Scientist: An aspartate on one of the target's helices sits cradled by an antibody's CDR-H2 loop. The target is an integron gene cassette protein from Rhodopirellula sallentina, with this sequence: MGFEIFAMSDDAAALPTREEFLTPFGDAIKSDADGWMQLDFGGIPNSCDVSYSVDDSGFVRGFTVFRPVTSPLLWAAIFALIRDYQFFVMWPGDCAPVVGDSGTPLPQGLADDFGDAIVAQSENDLPRLIKES

The starting binder is this antibody Fv: VH: EVQLQESGPSLVKPSQTLSLTCSVTGDSVTNKFWSWIRKFPGNKLEYMGYITASGVTRYHPSLKSRISITRDTSKNQYYLQLNSVTTEDTATYYCASFDGSVWGAGTTVTVSS VL: DIVLTQSPATLSVTPGDSVSLSCRASQSIGERLHWYQQKSHESPRLLIKYAKTLQSGIPSRFSGSGSGTDFTLSINSVETEDFGMYFCQQGLGNTRTFGGGTKLEIK

Co-folded model of the target and the binder:
Amino acid sequence: MGFEIFAMSDDAAALPTREEFLTPFGDAIKSDADGWMQLDFGGIPNSCDVSYSVDDSGFVRGFTVFRPVTSPLLWAAIFALIRDYQFFVMWPGDCAPVVGDSGTPLPQGLADDFGDAIVAQSENDLPRLIKES
Amino acid sequence: EVQLQESGPSLVKPSQTLSLTCSVTGDSVTNKFWSWIRKFPGNKLEYMGYITASGVTRYHPSLKSRISITRDTSKNQYYLQLNSVTTEDTATYYCASFDGSVWGAGTTVTVSS
Amino acid sequence: DIVLTQSPATLSVTPGDSVSLSCRASQSIGERLHWYQQKSHESPRLLIKYAKTLQSGIPSRFSGSGSGTDFTLSINSVETEDFGMYFCQQGLGNTRTFGGGTKLEIK
Repeated sequence: MGFEIFAMSDDAAALPTREEFLTPFGDAIKSDADGWMQLDFGGIPNSCDVSYSVDDSGFVRGFTVFRPVTSPLLWAAIFALIRDYQFFVMWPGDCAPVVGDSGTPLPQGLADDFGDAIVAQSENDLPRLIKES
Repeated sequence: EVQLQESGPSLVKPSQTLSLTCSVTGDSVTNKFWSWIRKFPGNKLEYMGYITASGVTRYHPSLKSRISITRDTSKNQYYLQLNSVTTEDTATYYCASFDGSVWGAGTTVTVSS
Repeated sequence: DIVLTQSPATLSVTPGDSVSLSCRASQSIGERLHWYQQKSHESPRLLIKYAKTLQSGIPSRFSGSGSGTDFTLSINSVETEDFGMYFCQQGLGNTRTFGGGTKLEIK
């Protein structure tokens, strides 16, 4: 399992506002210092950090999950974001990008470097794919 | 080879609900975002709304009080309902993939007494 | 609320002419603009995605340019099959809207 999960977007993607982005995390959000967010899913060790960026138009273009925890609530939130918006997800190592929808736009040349995208069908697919890599 | 086909009535009376079906073949309705778009007489296009891979819907603000987009994963279809139609809703209705790469042939709906 | 204004409304040309169609956004949308063609009795067809990216199967005489608020679709040496309607569509965030269209017709 990698230390970071990267959720990125192509410029053609459907993207959330900051408030839409925060919604799936709900009460797990304990702090947010200018796009550095601390999440708590039931106390340590079920805590992790997320950084995100907001573009000039008010949309979240990407986010990074640091040392992701095993809590199903984390993975449900990530899955909701990739199924309702068009982020693609990668992590350190040789991994194909993971998307929530087969129409998610991807940067040119990404498939040549990393293979065709995998469409996640459930919230359990990401932790499984990370474990198997 | 994703293919889309609209079906539904060609004539609807004012104040009634317009109901259309889009049948999807070549991909699962849960694997893409899917749209409804219409073309008015006079060649104007309106993006009516879309449904996401998880089933969340997003609508054009002018239609938000009257529109509903739904889906049935067992039939691999998604639907448009437009309530309280008027003659201003006379148009050709298209289903399409969200990225605009695949379109149905369109179905013309006339709203008339 | 993003408004797309296309000009001219109608453009009359002879096959072989080169033309440019304009689309202006009411606020900056970066390069989040797409171009569609719709011929008589056909469904819309995506020509150009993200201001400049020509779609597979679209002839190379079509090209797109611009960013921010001003965008152009160019057709080098118009052919008889090119006549019809042309629409721009904005794709900022999770909203989508169309411009009013330009009709390309034979002179």

How do they meet?

Colleague: All structures and outcomes here are computed predictions, unconfirmed by experiment. Numbering is sequential along each chain; H: and L: mark the binder's heavy and light chains, and target residues have no prefix.

That aspartate is Asp84, which hydrogen-bonds with H:Thr52 and H:Ser54. H:Phe33 lies against the stretch from Arg83 to Gln86, while other CDR-H1 residues reach Ser102. The light chain meets Asp11, Glu20, Ser57 and Phe59. Each candidate is compared with the parent sequence, the best design so far.

Scientist: Would H:D27S with H:R58G leave the antibody binding any differently?

Colleague: Yes, far more weakly, by prediction. H:Asp27 hydrogen-bonds to Ser102, and H:Arg58 to Tyr85 and the Asp84 backbone. The candidate has no reliable placement on the target. Glycine removes the side chain resting on Tyr85, a plausible cost, though either mutation could be responsible.

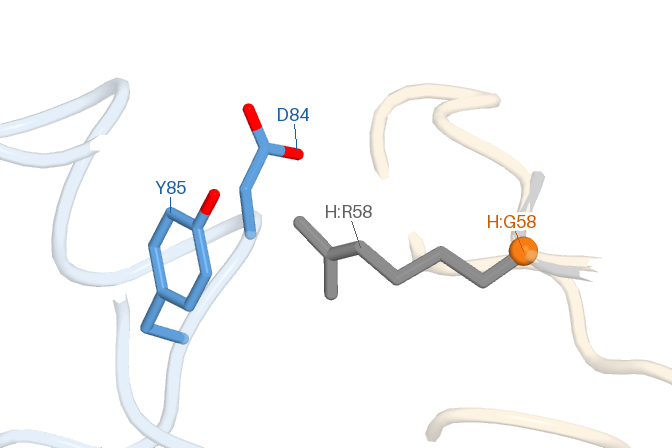
H:R58G is overlaid on the parent's pose near Asp84 and Tyr85, with the old side chain gray, the new residue orange and target residues blue. In every panel, a dashed line is a polar contact in that particular model; the discussion ignores those that don't recur across predictions.

Scientist: True or false: H:V56I with H:R58Q makes a weaker binder.

Colleague: True, it is predicted to be much weaker, with no dependable binding mode. H:Val56 rests against Asp84, where isoleucine adds bulk. Glutamine is shorter than arginine and uncharged, so it may fail to span Asp84 and Tyr85.

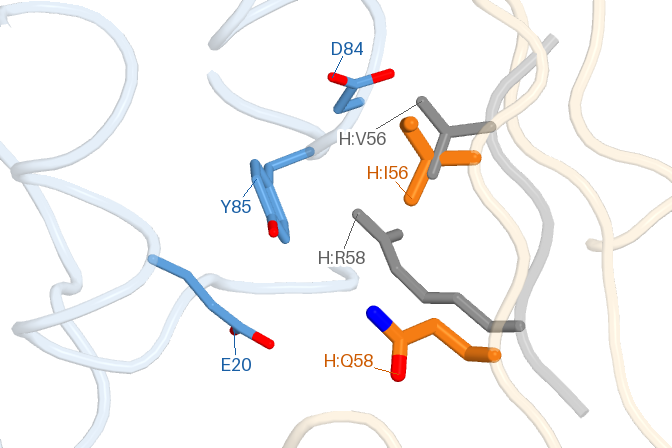
H:R58Q and H:V56I appear with Glu20, Asp84 and Tyr85.

Scientist: Does H:T52S with L:R32Y make this a better binder?

Colleague: No, a far worse one in the prediction, and its position is uncertain. H:Thr52 both touches and hydrogen-bonds to Asp84, while L:Arg32 bonds to the Asp11 backbone. Serine keeps the hydroxyl but drops a methyl, and tyrosine removes positive charge beside an acidic loop. Either loss might matter.

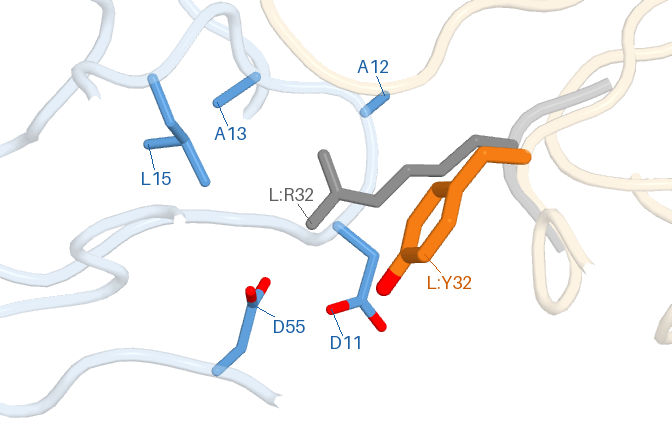
L:R32Y is superposed on the parent's pose near Asp11, Ala12, Ala13, Leu15 and Asp55.

Scientist: Characterise the binding outcome of H:F33I, H:A53Q and L:R96V.

Colleague: Severely impaired predicted binding, without a trustworthy pose. In the parent sequence, H:Phe33 covers Arg83 through Gln86 plus Asp101, H:Ala53 pairs backbones with Arg83, and L:Arg96 grazes Ala12 through Ala14. Isoleucine may replace the broad ring poorly, and glutamine may crowd Arg83.

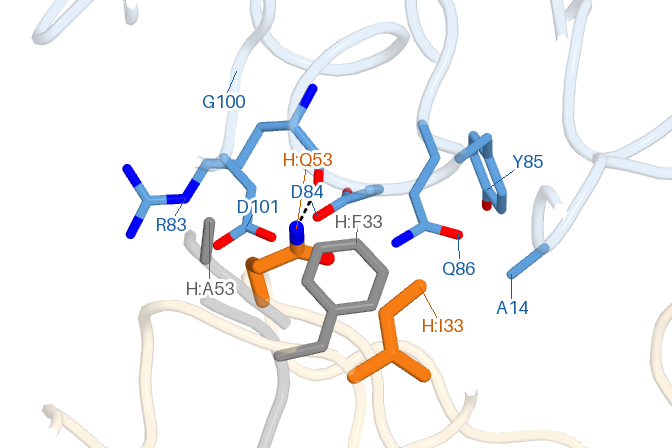
H:F33I and H:A53Q are shown with Arg83 through Gln86 and Asp101.

Scientist: Assuming the H:V56L and L:Y50K candidate were built, would it beat the parent sequence?

Colleague: Most likely, yes, by a wide predicted margin. L:Tyr50 hydrogen-bonds to Asp11, whereas lysine lies against Asp10 and Ala12 and forms a salt bridge with Asp10. Leucine touches Asp84 as valine does. Elsewhere, L:Arg96 gains a bond to the Ala12 backbone, and H:Arg58 trades its Asp84 bond and Tyr85 packing for a Glu20 salt bridge. Matching the acidic loop's charge seems the likeliest benefit, although neither mutation is isolated. Both carry forward into the new parent sequence.

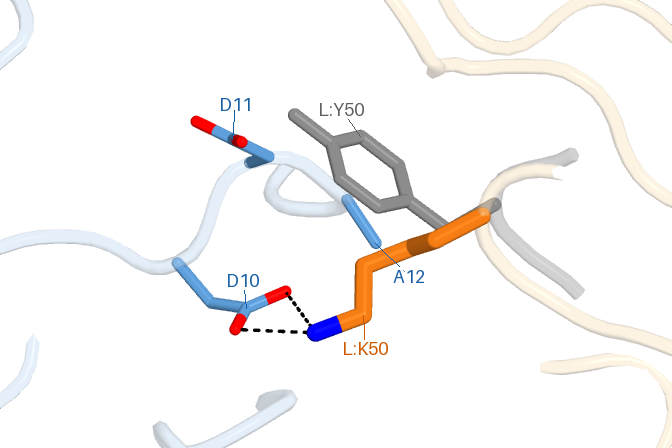
L:Y50K appears beside Asp10, Asp11 and Ala12.

Scientist: Would H:Y50N with H:F98L bind any differently?

Colleague: Yes, it is modelled to bind more weakly. H:Phe98 nestles against Ala14 and Gln86, but leucine only brushes Ala14. Asparagine loses H:Tyr50's faint Ala14 contact. The salt bridges from H:Arg58 to Glu20 and L:Arg32 to Asp11 also go, as does the bond from L:Arg96 to Ala12. The rings may therefore help position their neighbours.

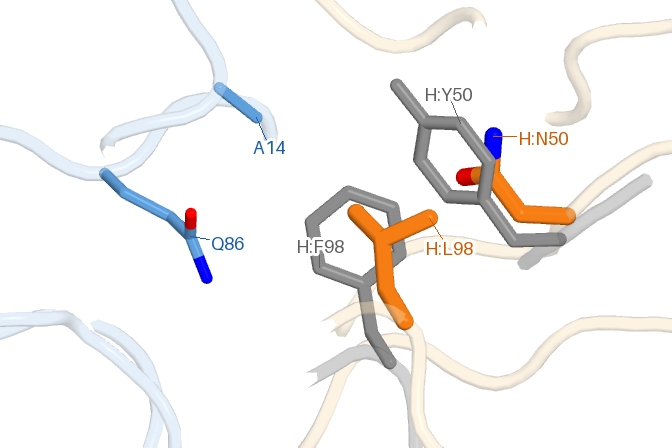
H:F98L and H:Y50N are drawn with Ala14 and Gln86.

Scientist: True or false: H:L56R with L:T53I weakens binding.

Colleague: False; predicted binding barely shifts. Arginine keeps leucine's contact with Asp84 and adds a salt bridge. L:Thr53 has no lasting contact, and isoleucine merely skims Gln108. Perhaps the cost of stripping water from the charges offsets the bridge. The parent sequence stays.

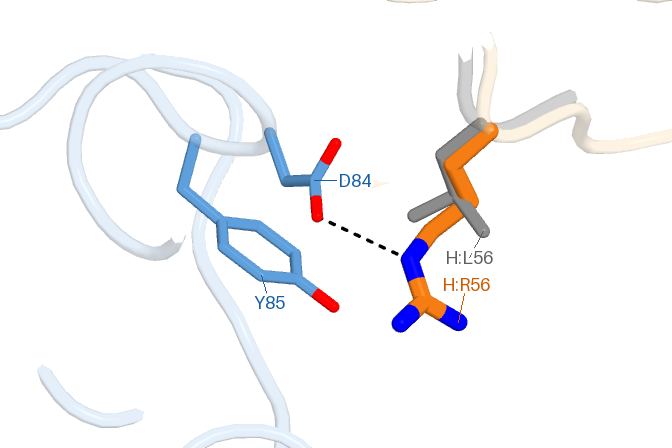
H:L56R is shown beside Asp84 and Tyr85.

Scientist: Does H:F33E with L:G93E make a better binder?

Colleague: No, a much worse one is expected, with no clear docking. Glutamate at H:33 would put negative charge where the ring meets Asp84 and Asp101. L:Gly93 lightly touches Ala13 through Leu15 and Phe59, where a side chain may not fit.

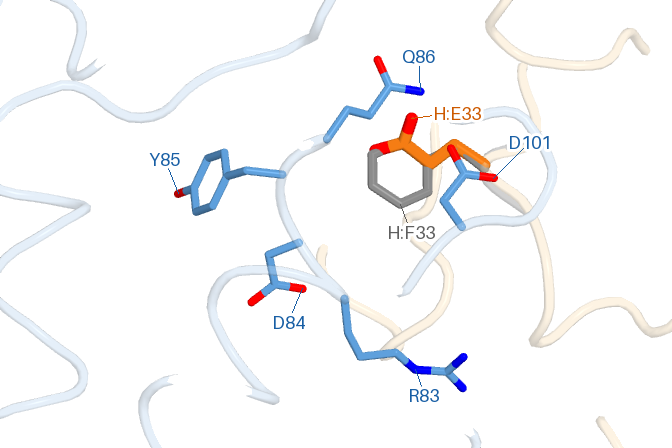
H:F33E is laid onto the parent's pose among Arg83 through Gln86 and Asp101.

Scientist: Characterise the outcome of H:R58Y with H:D99R.

Colleague: Greatly impaired binding, as computed, and an unresolved placement. Tyrosine cannot reproduce H:Arg58's Glu20 salt bridge and may miss its Tyr85 hydrogen bond. H:Asp99 hardly reaches Gly103, but reversing its charge could disturb CDR-H3.

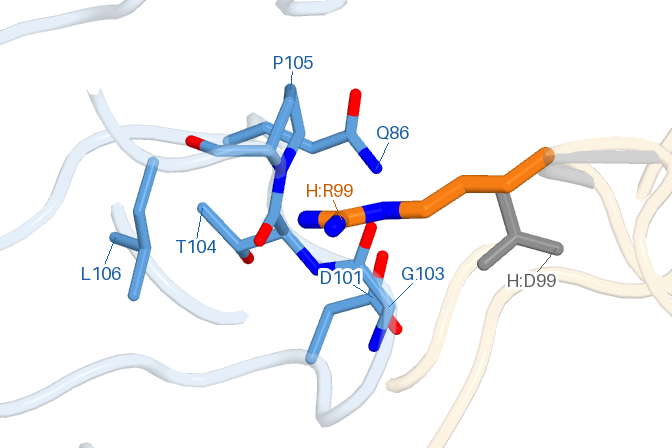
H:D99R is overlaid on the parent's pose near Gln86, Asp101 and Gly103 through Leu106.

Scientist: If built, would a candidate with H:F33Y, H:A53S and H:S54Q beat the parent sequence?

Colleague: Probably not; it is predicted to fall far short, with no convincing pose. H:Ala53 and H:Ser54 both bond backbone to backbone with Arg83, and the serine also bonds to Asp84. Every replacement is larger, including tyrosine at H:33, so crowding against this helix is plausible.

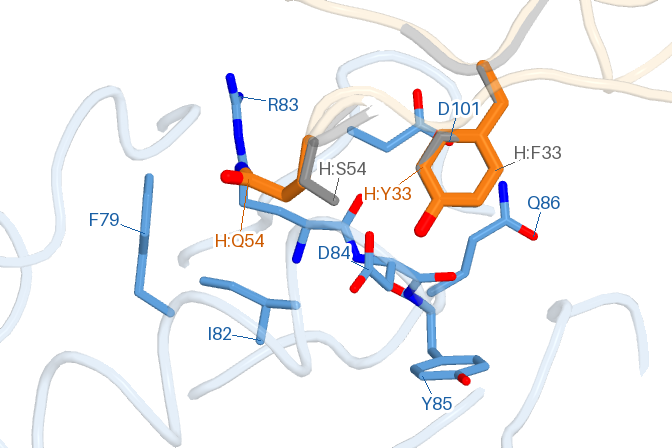
H:F33Y and H:S54Q are superposed on the parent's pose near Phe79, Ile82 through Gln86 and Asp101.

Scientist: Would H:S54T with L:K50L change binding?

Colleague: Yes, predicted binding weakens. Threonine keeps the Asp84 hydrogen bond but loses serine's backbone bond with Arg83. Leucine lies against Asp11 and Ala12, giving up lysine's Asp10 salt bridge. That fits a preference for positive charge here, though both losses could contribute.

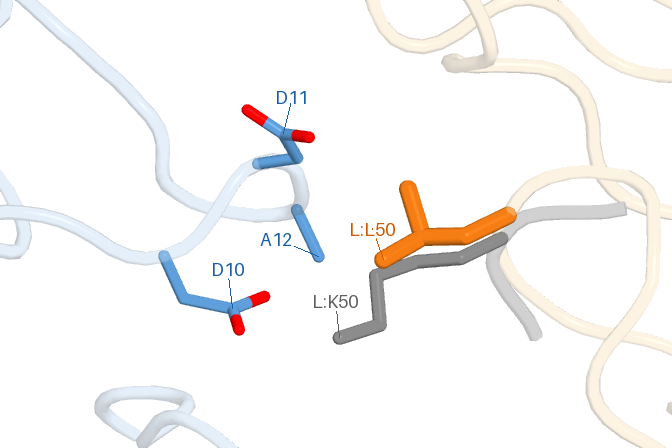
L:K50L appears with Asp10, Asp11 and Ala12.

Scientist: True or false: H:F33H with L:R32A makes a weaker binder.

Colleague: True, far weaker as modelled, and the new contacts are uncertain. Histidine offers a smaller, more polar ring to the surface H:Phe33 covers. Alanine cannot supply L:Arg32's salt bridge or backbone bond to Asp11, so both chains may lose their grip.

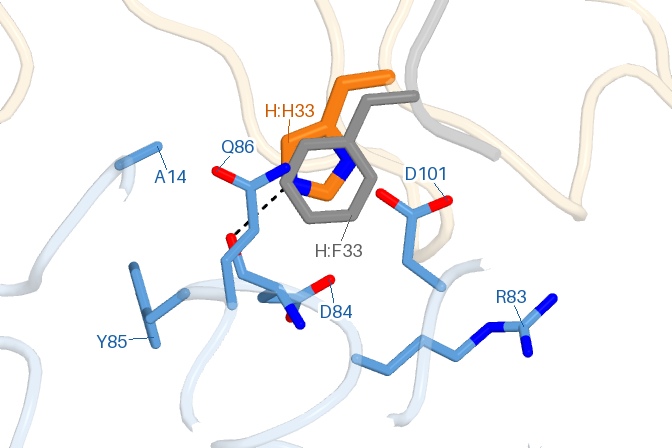
H:F33H is drawn with Ala14, Arg83 through Gln86 and Asp101.

Scientist: Do H:K32R, H:F33D and L:N94R make this a better binder?

Colleague: No, a far worse one by prediction, lacking a reliable pose. H:Lys32 hydrogen-bonds to Ser102, and L:Asn94 to Glu20 and the Leu15 backbone. Arginines could upset those bonds, while aspartate at H:33 sacrifices the ring and may repel Asp84 and Asp101.

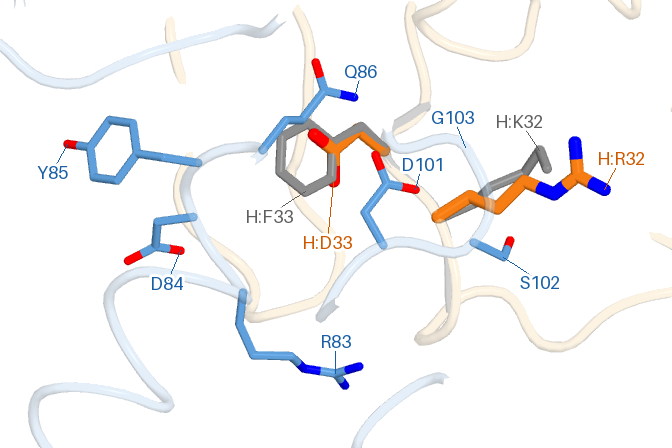
H:F33D and H:K32R are laid onto the parent's pose beside Arg83 through Gln86 and Asp101 through Gly103.

Scientist: Characterise binding with H:S54N, H:F98M and H:D99A.

Colleague: Sharply impaired in the prediction, with no settled arrangement. Asparagine may fit poorly where serine meets Arg83 and Asp84, and flexible methionine lacks the flat face that H:Phe98 presents to Ala14 and Gln86. H:Asp99's slight Gly103 contact says little about alanine's share.

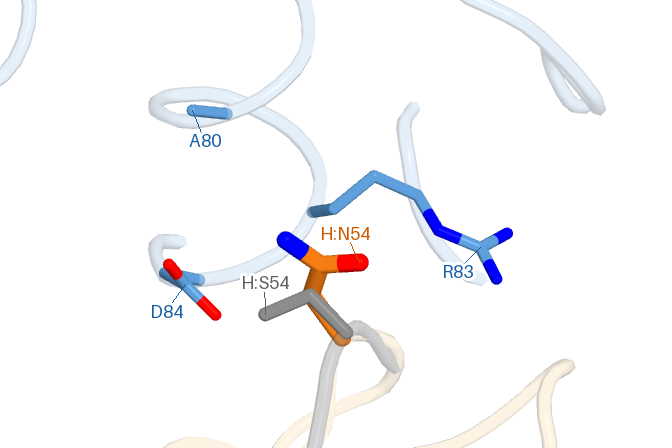
H:S54N is shown with Ala80, Arg83 and Asp84.

Scientist: Assuming H:N31Q, H:L56V and L:K49E were built together, would they beat the parent sequence?

Colleague: Most likely, yes; predicted binding improves. Glutamine preserves asparagine's bonds to Ser102 and Gln121, and the restored valine still touches Asp84. In the framework, L:Lys49 only grazes Ala12 and Pro105, whereas glutamate settles against Ala12. H:Lys32 gains contact with Gly103, and H:Arg58 recovers its Asp84 backbone bond and Tyr85 packing. Its Glu20 bridge goes, along with H:Asp27's bond to Ser102. These scattered changes single out no cause. All three mutations enter the parent sequence.

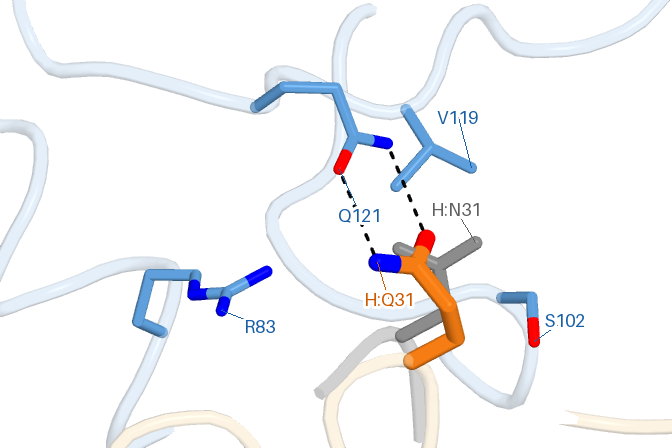
H:N31Q appears with Arg83, Ser102, Val119 and Gln121.

Scientist: Would H:A53P, L:R32Y and L:N94R leave binding any different?

Colleague: Yes, it is computed to be much weaker. Proline, which lacks a backbone NH, still touches Arg83 but loses alanine's hydrogen bonds to it. Tyrosine rests on Asp10 and Asp11 without arginine's salt bridge or backbone bond. Packing also lapses between H:Lys32 and Gly103, H:Phe33 and Tyr85, and H:Val56 and Asp84. L:Arg94 keeps the Leu15 bond, turns the Glu20 hydrogen bond into a salt bridge and reaches Phe59, and L:Gly93 bonds to the Ala12 backbone, but these gains apparently cannot compensate.

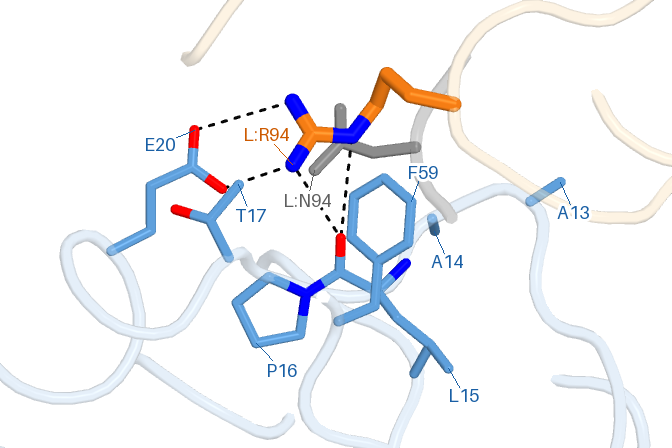
L:N94R is drawn with Ala13 through Thr17, Glu20 and Phe59.

Scientist: Which design is best overall?

Colleague: The one carrying H:N31Q, L:K49E and L:Y50K, with H:Val56 as at the start. It has a confidently modelled interface and is predicted to bind far better than the starting Fv. Its sequence is: VH: EVQLQESGPSLVKPSQTLSLTCSVTGDSVTQKFWSWIRKFPGNKLEYMGYITASGVTRYHPSLKSRISITRDTSKNQYYLQLNSVTTEDTATYYCASFDGSVWGAGTTVTVSS VL: DIVLTQSPATLSVTPGDSVSLSCRASQSIGERLHWYQQKSHESPRLLIEKAKTLQSGIPSRFSGSGSGTDFTLSINSVETEDFGMYFCQQGLGNTRTFGGGTKLEIK

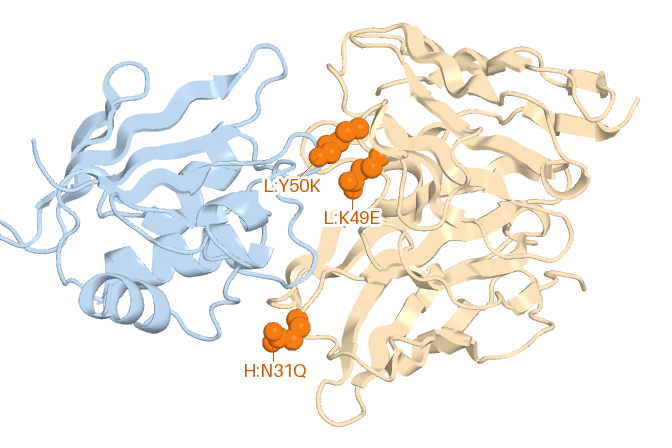
The final complex shows the target in pale blue and the binder in pale orange, with side chains that differ from the start as orange spheres.

Scientist: So what does this target want from a binder?

Colleague: Around Arg83 through Gln86, the predictions favor phenylalanine at H:33 and H:98, and a compact H:Thr52, H:Ala53 and H:Ser54 offering hydroxyl and backbone hydrogen bonds. They favor arginine at H:58, long enough to reach Tyr85 and either Asp84 or Glu20. H:56 seems more tolerant, accommodating valine, leucine or arginine, and an amide side chain suits H:31 beside Ser102 and Gln121.

At the acidic Asp10 and Asp11, they favor the positive charges of L:Lys50 and L:Arg32, with L:Glu49 accepted beside Ala12 and L:Asn94 bonding to Leu15 and Glu20.

Because the mutations come in groups, these preferences are inferences. The predictions argue against replacing H:Phe33, even with another ring, enlarging H:53 or H:54, removing positive charge from H:58, L:32 or L:50, and trading established backbone bonds and packing for a new salt bridge.